# Substitutions in a nanobody against a DUF2624 protein

The target is a DUF2624 domain-containing protein from Beduini massiliensis, and the sequence used here may represent just one domain of it.

Target sequence: MNLKENYLHIQSLTLSKLKRICQDYQCRINDYDLNIILQIIKNNVYALVTAHYHPVLYNEIEKETNISVCHQFKPIIQDSILLF

The binder is a nanobody (VHH) of 124 residues.

Starting sequence: QVQLQESGGGLVQAGGSLRLSCTVSGRTSSNDISGWFRQAAGKGREFVAAMLESSGRTYHTDSVKGRFTISKDSAKNTMYLQMNSLKPEDTAVYYCAHLGPVLEGGNYYLALNWGQGTQVTVSS

The predicted pose of the binder on its target:
Amino acid sequence: MNLKENYLHIQSLTLSKLKRICQDYQCRINDYDLNIILQIIKNNVYALVTAHYHPVLYNEIEKETNISVCHQFKPIIQDSILLF
Amino acid sequence: QVQLQESGGGLVQAGGSLRLSCTVSGRTSSNDISGWFRQAAGKGREFVAAMLESSGRTYHTDSVKGRFTISKDSAKNTMYLQMNSLKPEDTAVYYCAHLGPVLEGGNYYLALNWGQGTQVTVSS
């Protein structure tokens, strides 16, 4: 997938889609924090599509929310579910 | 094409300091990510630090926070890793890395580029 396709796909993600994915992963993240995660993902497409740089996302999520939220969302990023 | 050249590795006693340098050549852009990784013998390559080119915002893995600092001299197109309070556990080959777009067949793709690596050995 080229960079433009990756960018367009990630920018199309919605809070509703994230909530459905979180249900499948049994995440207990409120809408406020989940929207923060969504913005972090949309602002860091390079890190999202490049596993070596996922720690940039983990650091940003933890900083803008908390360690518990980051821990719960980490498997969703690791499984690359947001790229499909 | 982005080319990376590391320098500054060596042997140092525990508690000492080293500064690694990475000279970046080629076209870069504002959304690029520059970083440092390390690989200890028999282990995978692990994240150490990164800098977002657009904001200058930096990130460090927990085990190096307060001891290592990533920085950049834009005039020299050089990234640094200042390593203080070194521990034997920091012994590894250190790689600089750059993530940015490359044009291939009329489309842009993300390319992760690596330097050749520089050995850092911390003795007790």

Residues are numbered sequentially along each chain, without an antibody numbering scheme. The site on the target is mostly helical. It includes an aromatic and nonpolar stretch (Y46, A47, V49, H52, Y53, P55 and V56), a polar stretch (N59, E60, E62, K63 and E64) and the N-terminal residues M1, N2 and L3.

Every structure, and every gain, loss or lack of change in binding, comes from computation rather than measurement. Each variant is made from the baseline, the best design so far, and compared with it. All substitutions are in the binder.

## Y109F and L112K

In CDR3, Y109 rests against target N2, and L112 against target H52 and Y53. The variant is predicted to bind much more weakly, so the starting design remains the baseline.

No reliable bound arrangement emerges. Phenylalanine lacks only a hydroxyl, whereas lysine brings a charge to a nonpolar contact with two rings. Lysine is the likelier culprit, although the pairing prevents a firm assignment.

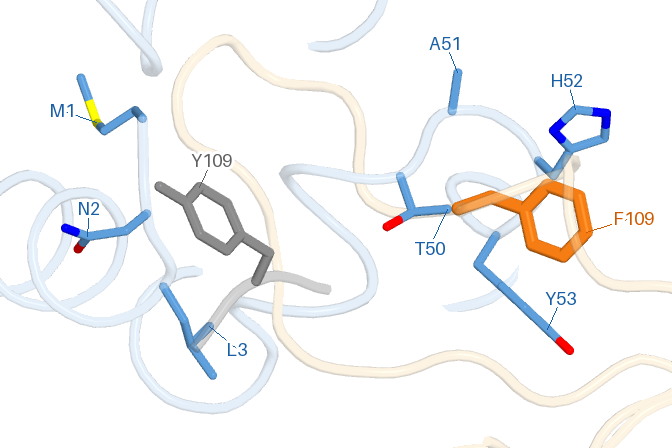
Y109F is overlaid on the baseline pose near target M1, N2 and L3, with the old side chain gray, the new one orange and target residues blue. Only one of the repeated predictions is pictured each time, with dashes for its possible hydrogen bonds; only those that persist from model to model count as bonds in the text.

## I33T and L110W

I33 in CDR1 contacts target A47 and Y53, while L110 in CDR3 contacts target L3 and Y46. Predicted binding is far weaker, and neither substitution is kept.

The model cannot place this variant with confidence. Threonine offers less nonpolar surface than isoleucine, and tryptophan may be too bulky for the space leucine occupies.

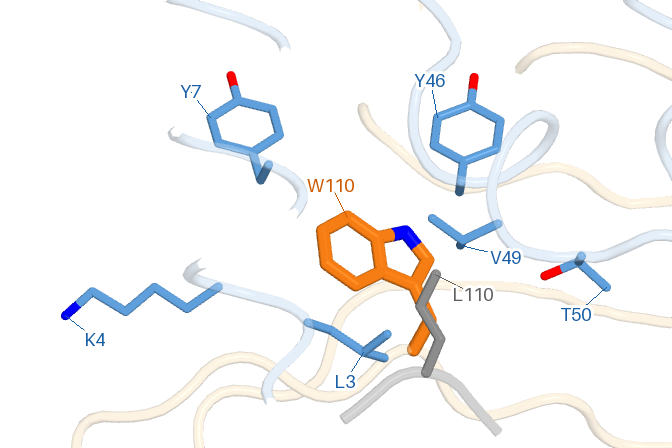
L110W is shown with target L3, Y46, V49 and T50.

## Y59R and L112N

Y59 in CDR2 lies against target V56, N59 and E60 and hydrogen-bonds to E60. L112 meets target H52 and Y53. With both replaced, the nanobody is predicted to bind much more weakly, and the baseline stands.

Its position on the target is uncertain. Arginine could in principle pair with E60, but it gives up the tyrosine's broad ring. Asparagine, like lysine earlier, puts a polar group where leucine probably supplies useful nonpolar contact.

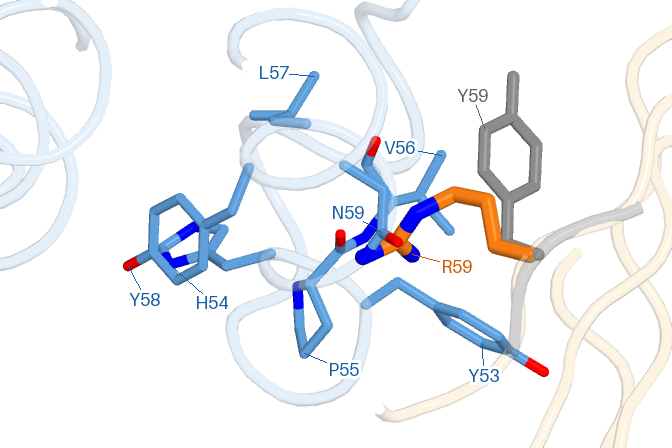
Y59R is overlaid on the baseline pose near target P55, V56 and N59.

## I33M and L110F

These substitutions change I33, beside target A47 and Y53, and L110, beside target L3 and Y46. The pair is predicted to bind far more weakly and is set aside.

No dependable complex is obtained. Both new side chains are hydrophobic, which suggests that shape also matters at one or both positions: methionine is longer and more flexible than isoleucine, and phenylalanine is bulkier than leucine.

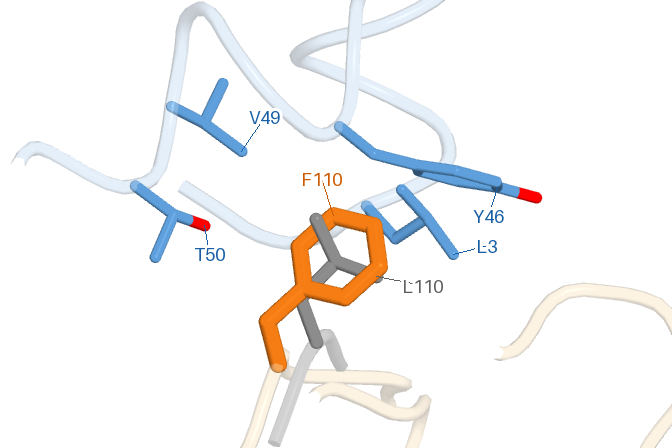
L110F appears beside target L3, Y46, V49 and T50.

## Y108F and Y109L

Y108 in CDR3 touches target L3 and shares a backbone-to-backbone hydrogen bond with it. Its neighbor Y109 contacts target N2. This variant is predicted to bind much more weakly than the baseline, which is retained.

F108 preserves both interactions with L3, but L109 makes no lasting contact with the target. The loss therefore plausibly arises at position 109, where leucine may lack the reach to meet N2.

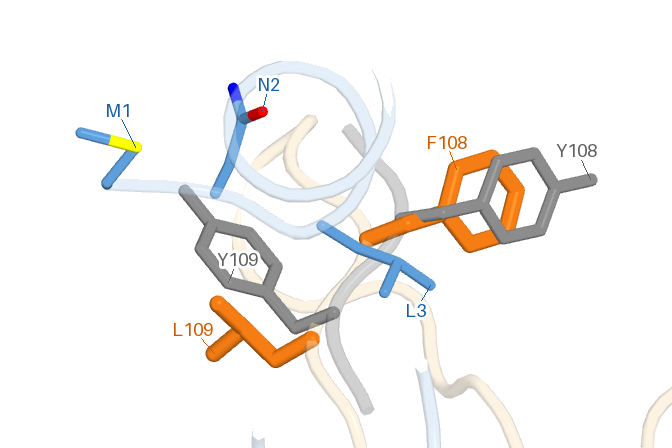
Y108F and Y109L are shown with target M1, N2 and L3.

## R57Q and L110Q

R57 in CDR2 forms salt bridges with target E60 and E64, although it also sits near the like charge of target K63. L110 contacts target L3 and Y46. The calculation predicts far weaker binding, so both original residues stay.

The binding geometry is unresolved. Glutamine cannot form the salt bridges at position 57, and it makes position 110 polar. Either cost could outweigh any relief of repulsion from K63.

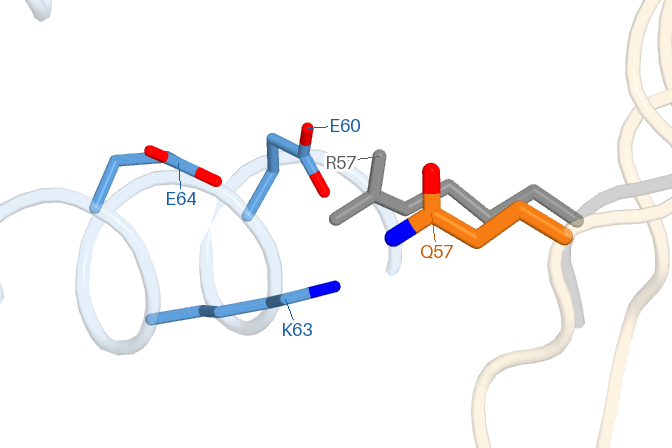
R57Q is overlaid on the baseline pose beside target E60, K63 and E64.

## P101N and N107R

Within CDR3, P101 leans against target Y46 and N107 against target N2. Replacing them gives a variant predicted to bind much more weakly, and it is discarded.

N101 hydrogen-bonds to Y46, R107 only grazes N2, and binder L110 gains contact with target V49. The new interactions apparently fail to compensate for the reduced contact with N2, the loss of proline's ring and backbone rigidity, or both.

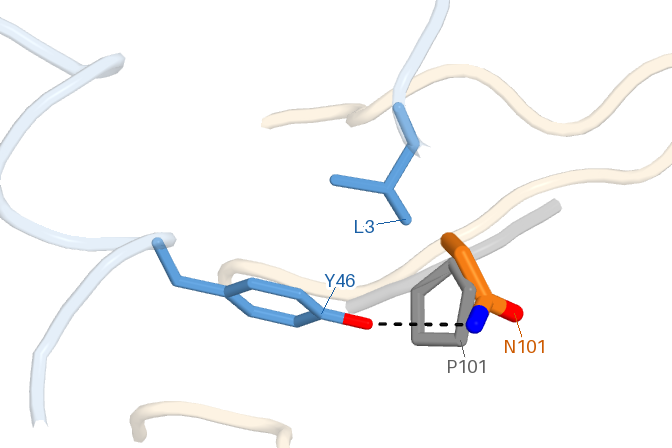
P101N is shown with target L3 and Y46.

## I33L and Y108L

I33 contacts target A47 and Y53, and Y108 meets target L3 through side-chain contact and a backbone hydrogen bond. The variant is predicted to bind more tightly and becomes the new baseline.

L33 keeps both contacts and adds a backbone hydrogen bond to Y53. L108 retains the interactions with L3, so these do not need an aromatic ring. Moving the side-chain branch away from the backbone may help residue 33 settle against Y53, but the gain belongs to the pair.

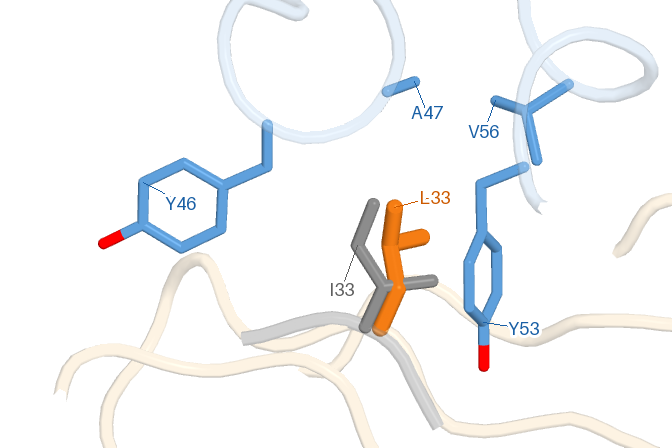
I33L is shown among target Y46, A47, Y53 and V56.

## S29F and L52Q

Neither binder S29 in CDR1 nor binder L52 in CDR2 touches the target consistently. Predicted binding is much weaker after their replacement, and the baseline is unchanged.

No trustworthy pose is found, and direct contacts do not explain the result. One possibility is that these residues help shape the loops that present neighboring side chains.

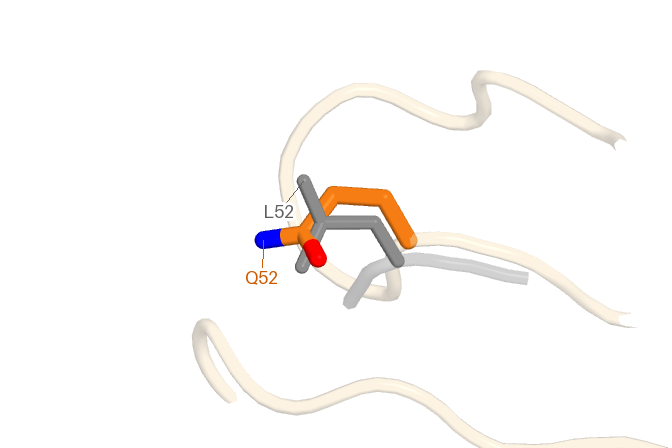
L52Q is overlaid on the baseline pose, with no target residue near enough to draw.

## Y59S and L108I

Binder Y59 spans target V56, N59 and E60, with a hydrogen bond to E60, while L108 contacts and hydrogen-bonds to target L3. This combination is predicted to bind far more weakly and is dropped.

The model settles on no clear complex. Serine keeps a hydroxyl but has neither tyrosine's reach nor its surface. Isoleucine branches close to the backbone and might also disturb the bond to L3.

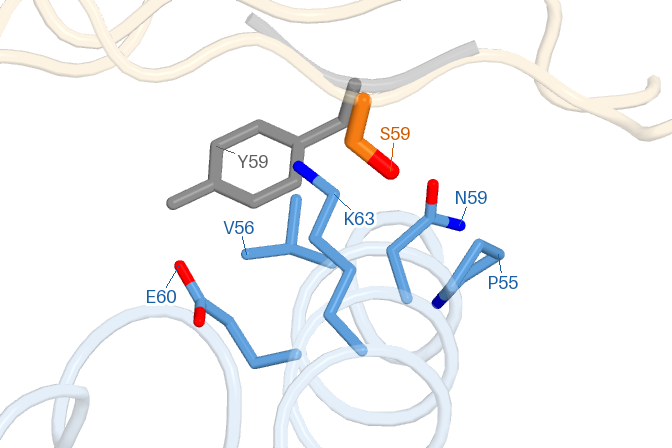
Y59S is overlaid on the baseline pose near target V56, N59, E60 and K63.

## S34M and P101R

S34 in CDR1 only brushes target Y53, and P101 rests against target Y46. Much weaker binding is predicted for the variant, leaving the baseline in place.

M34 remains marginal to Y53. R101 contacts target L3 and Y46 and hydrogen-bonds to Y46, but binder N107 loses its contact with target N2. As with P101N, a new hydrogen bond accompanies a poorer result, perhaps because removing proline shifts CDR3.

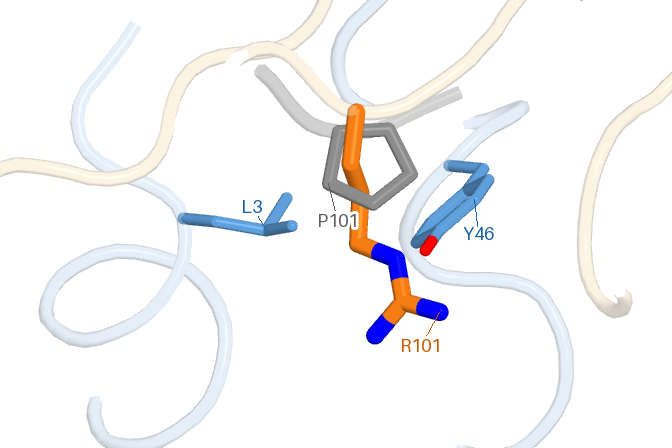
P101R appears with target L3 and Y46.

## G35Q and P101K

In this baseline, G35 in CDR1 makes only slight contact with target Y53, while P101 meets target Y46. The variant is predicted to bind much more weakly, and neither change is carried forward.

Its placement is unreliable. Glutamine may crowd Y53 where glycine leaves room, and lysine again removes the proline's constraint on CDR3.

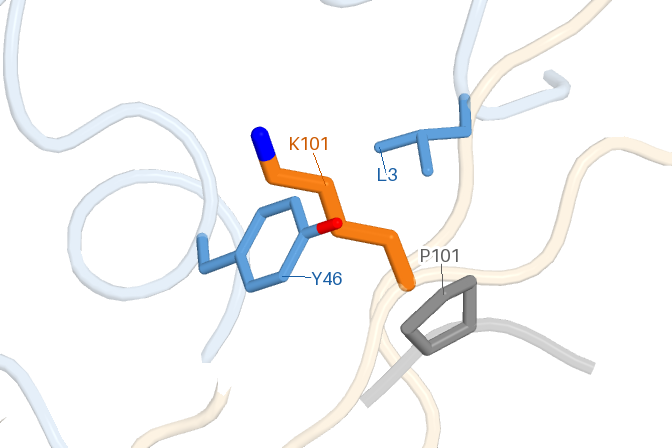
P101K is overlaid on the baseline pose beside target L3 and Y46.

## L33I and L110P

L33 contacts target A47 and Y53, with a backbone hydrogen bond to Y53. L110 contacts target L3 and Y46. The prediction is for far weaker binding, so both leucines remain.

No convincing bound structure results. Isoleucine at position 33 was compatible with the starting complex, which points toward L110P. Proline shortens the side chain and restricts the backbone, possibly distorting the loop.

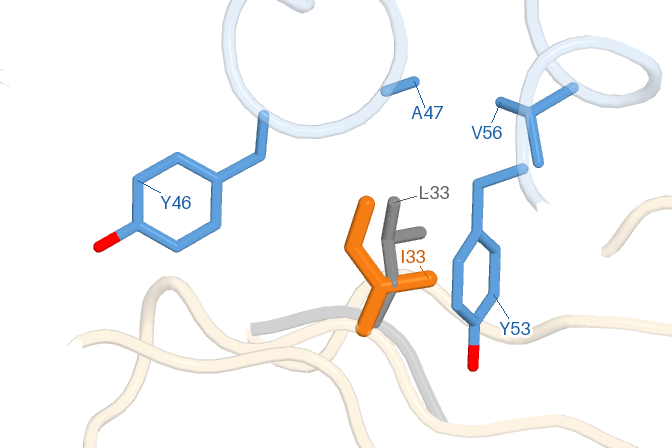
L33I is shown with target Y46, A47, Y53 and V56.

## E53S and A111S

Binder E53 in CDR2 and A111 in CDR3 have no persistent contact with the target. The variant is predicted to bind more tightly, and both serines enter the baseline.

Neither serine makes a steady contact either, so the contacts leave the gain unexplained. Removing a negative charge might suit a site containing several glutamates, or either serine might favor a useful loop conformation.

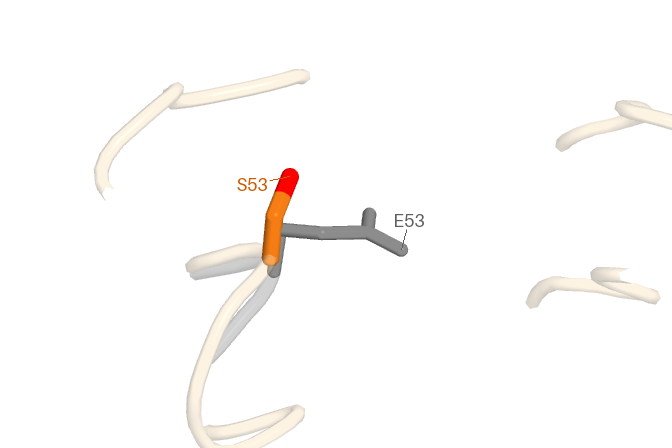
E53S is shown with no target residue close enough to draw.

## Y59R and L99Y

Binder Y59 covers target V56, N59 and E60 and hydrogen-bonds to E60. L99 in CDR3 sits among target Y46, T50 and Y53. Together the substitutions are predicted to make binding much weaker, and the baseline holds.

The pose is again uncertain. Tyrosine may be too large for the space at position 99. Y59R has now fared poorly with two different partners, which suggests, without proving, that charge cannot replace the ring.

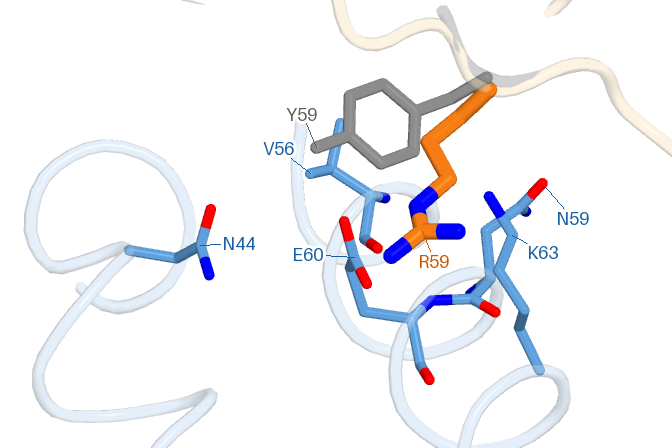
Y59R is overlaid on the baseline pose near target V56, N59, E60 and K63.

## L33I and L108F

L33 contacts target A47 and Y53 and bonds to Y53 through its backbone, while L108 touches target L3 and shares a backbone hydrogen bond with it. This variant is predicted to bind about as tightly as the baseline, which is kept.

I33 loses the hydrogen bond but adds contact with target Y46, and F108 preserves the interactions with L3. Binder F47 trades contact with target V56 for Y53. These exchanges appear to balance. Their tolerance here also strengthens the suspicion that Y109L and L110P caused the earlier losses in their pairs.

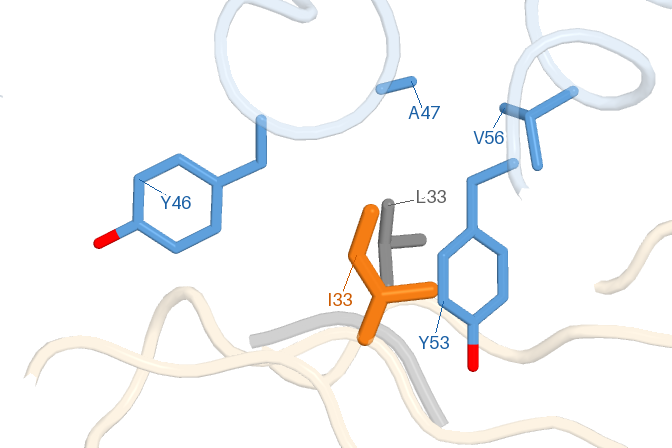
L33I is shown beside target Y46, A47, Y53 and V56.

## G35W and Y109Q

G35 now forms a backbone hydrogen bond to target Y53, and Y109 contacts target M1 and N2. The variant is predicted to bind far more weakly and is not adopted.

The model offers no secure placement. Tryptophan probably crowds the close approach to Y53, while glutamine removes the ring that lies against the target's N-terminus.

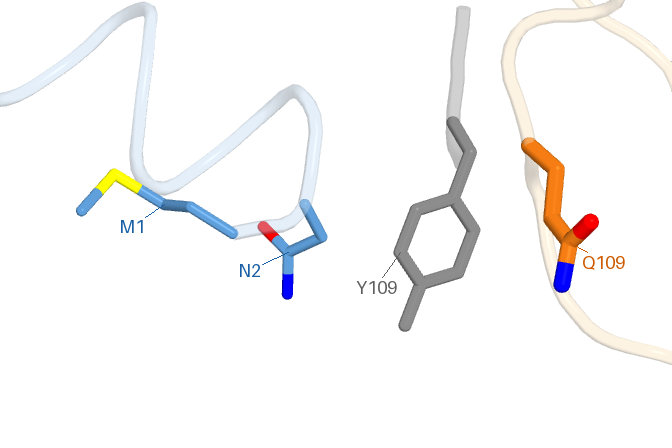
Y109Q is overlaid on the baseline pose near target M1 and N2.

## The resulting design

The best design carries I33L, E53S, Y108L and A111S. It is predicted to bind much more tightly than the starting nanobody, and its interface is modelled with confidence.

Final sequence: QVQLQESGGGLVQAGGSLRLSCTVSGRTSSNDLSGWFRQAAGKGREFVAAMLSSSGRTYHTDSVKGRFTISKDSAKNTMYLQMNSLKPEDTAVYYCAHLGPVLEGGNLYLSLNWGQGTQVTVSS

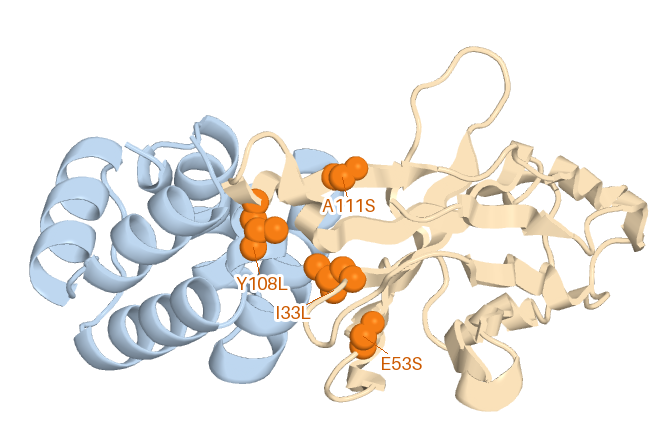
The whole final complex shows the target in pale blue and the binder in pale orange, with side chains that differ from the start as orange spheres.

## What the target wants from a binder

The predictions favor a closely fitted nonpolar surface around target Y46, H52 and Y53. Binder L33, L99, P101, L110 and L112 supply much of it, supported by N31, A50 and the framework residues F37, F47 and W114. Glycine at position 35 leaves room for a backbone hydrogen bond to Y53. Position 33 accommodates leucine or isoleucine.

At the target's N-terminus, the favored arrangement keeps binder N107 and Y109 against N2, together with the backbone bond from position 108 to L3. Leucine or phenylalanine serves at 108. Along the polar stretch, the predictions favor binder Y59 for its ring and hydrogen bond, and R57 for its salt bridge to target E60. Serines at binder positions 53 and 111 are favored together, for reasons that remain unclear.

The predictions argue against polar residues at binder positions 110 and 112, added bulk at 35, 99 and 110, proline at 110, and replacing Y59, P101 or Y109. Because every variant changes two residues, each preference is an inference from paired substitutions.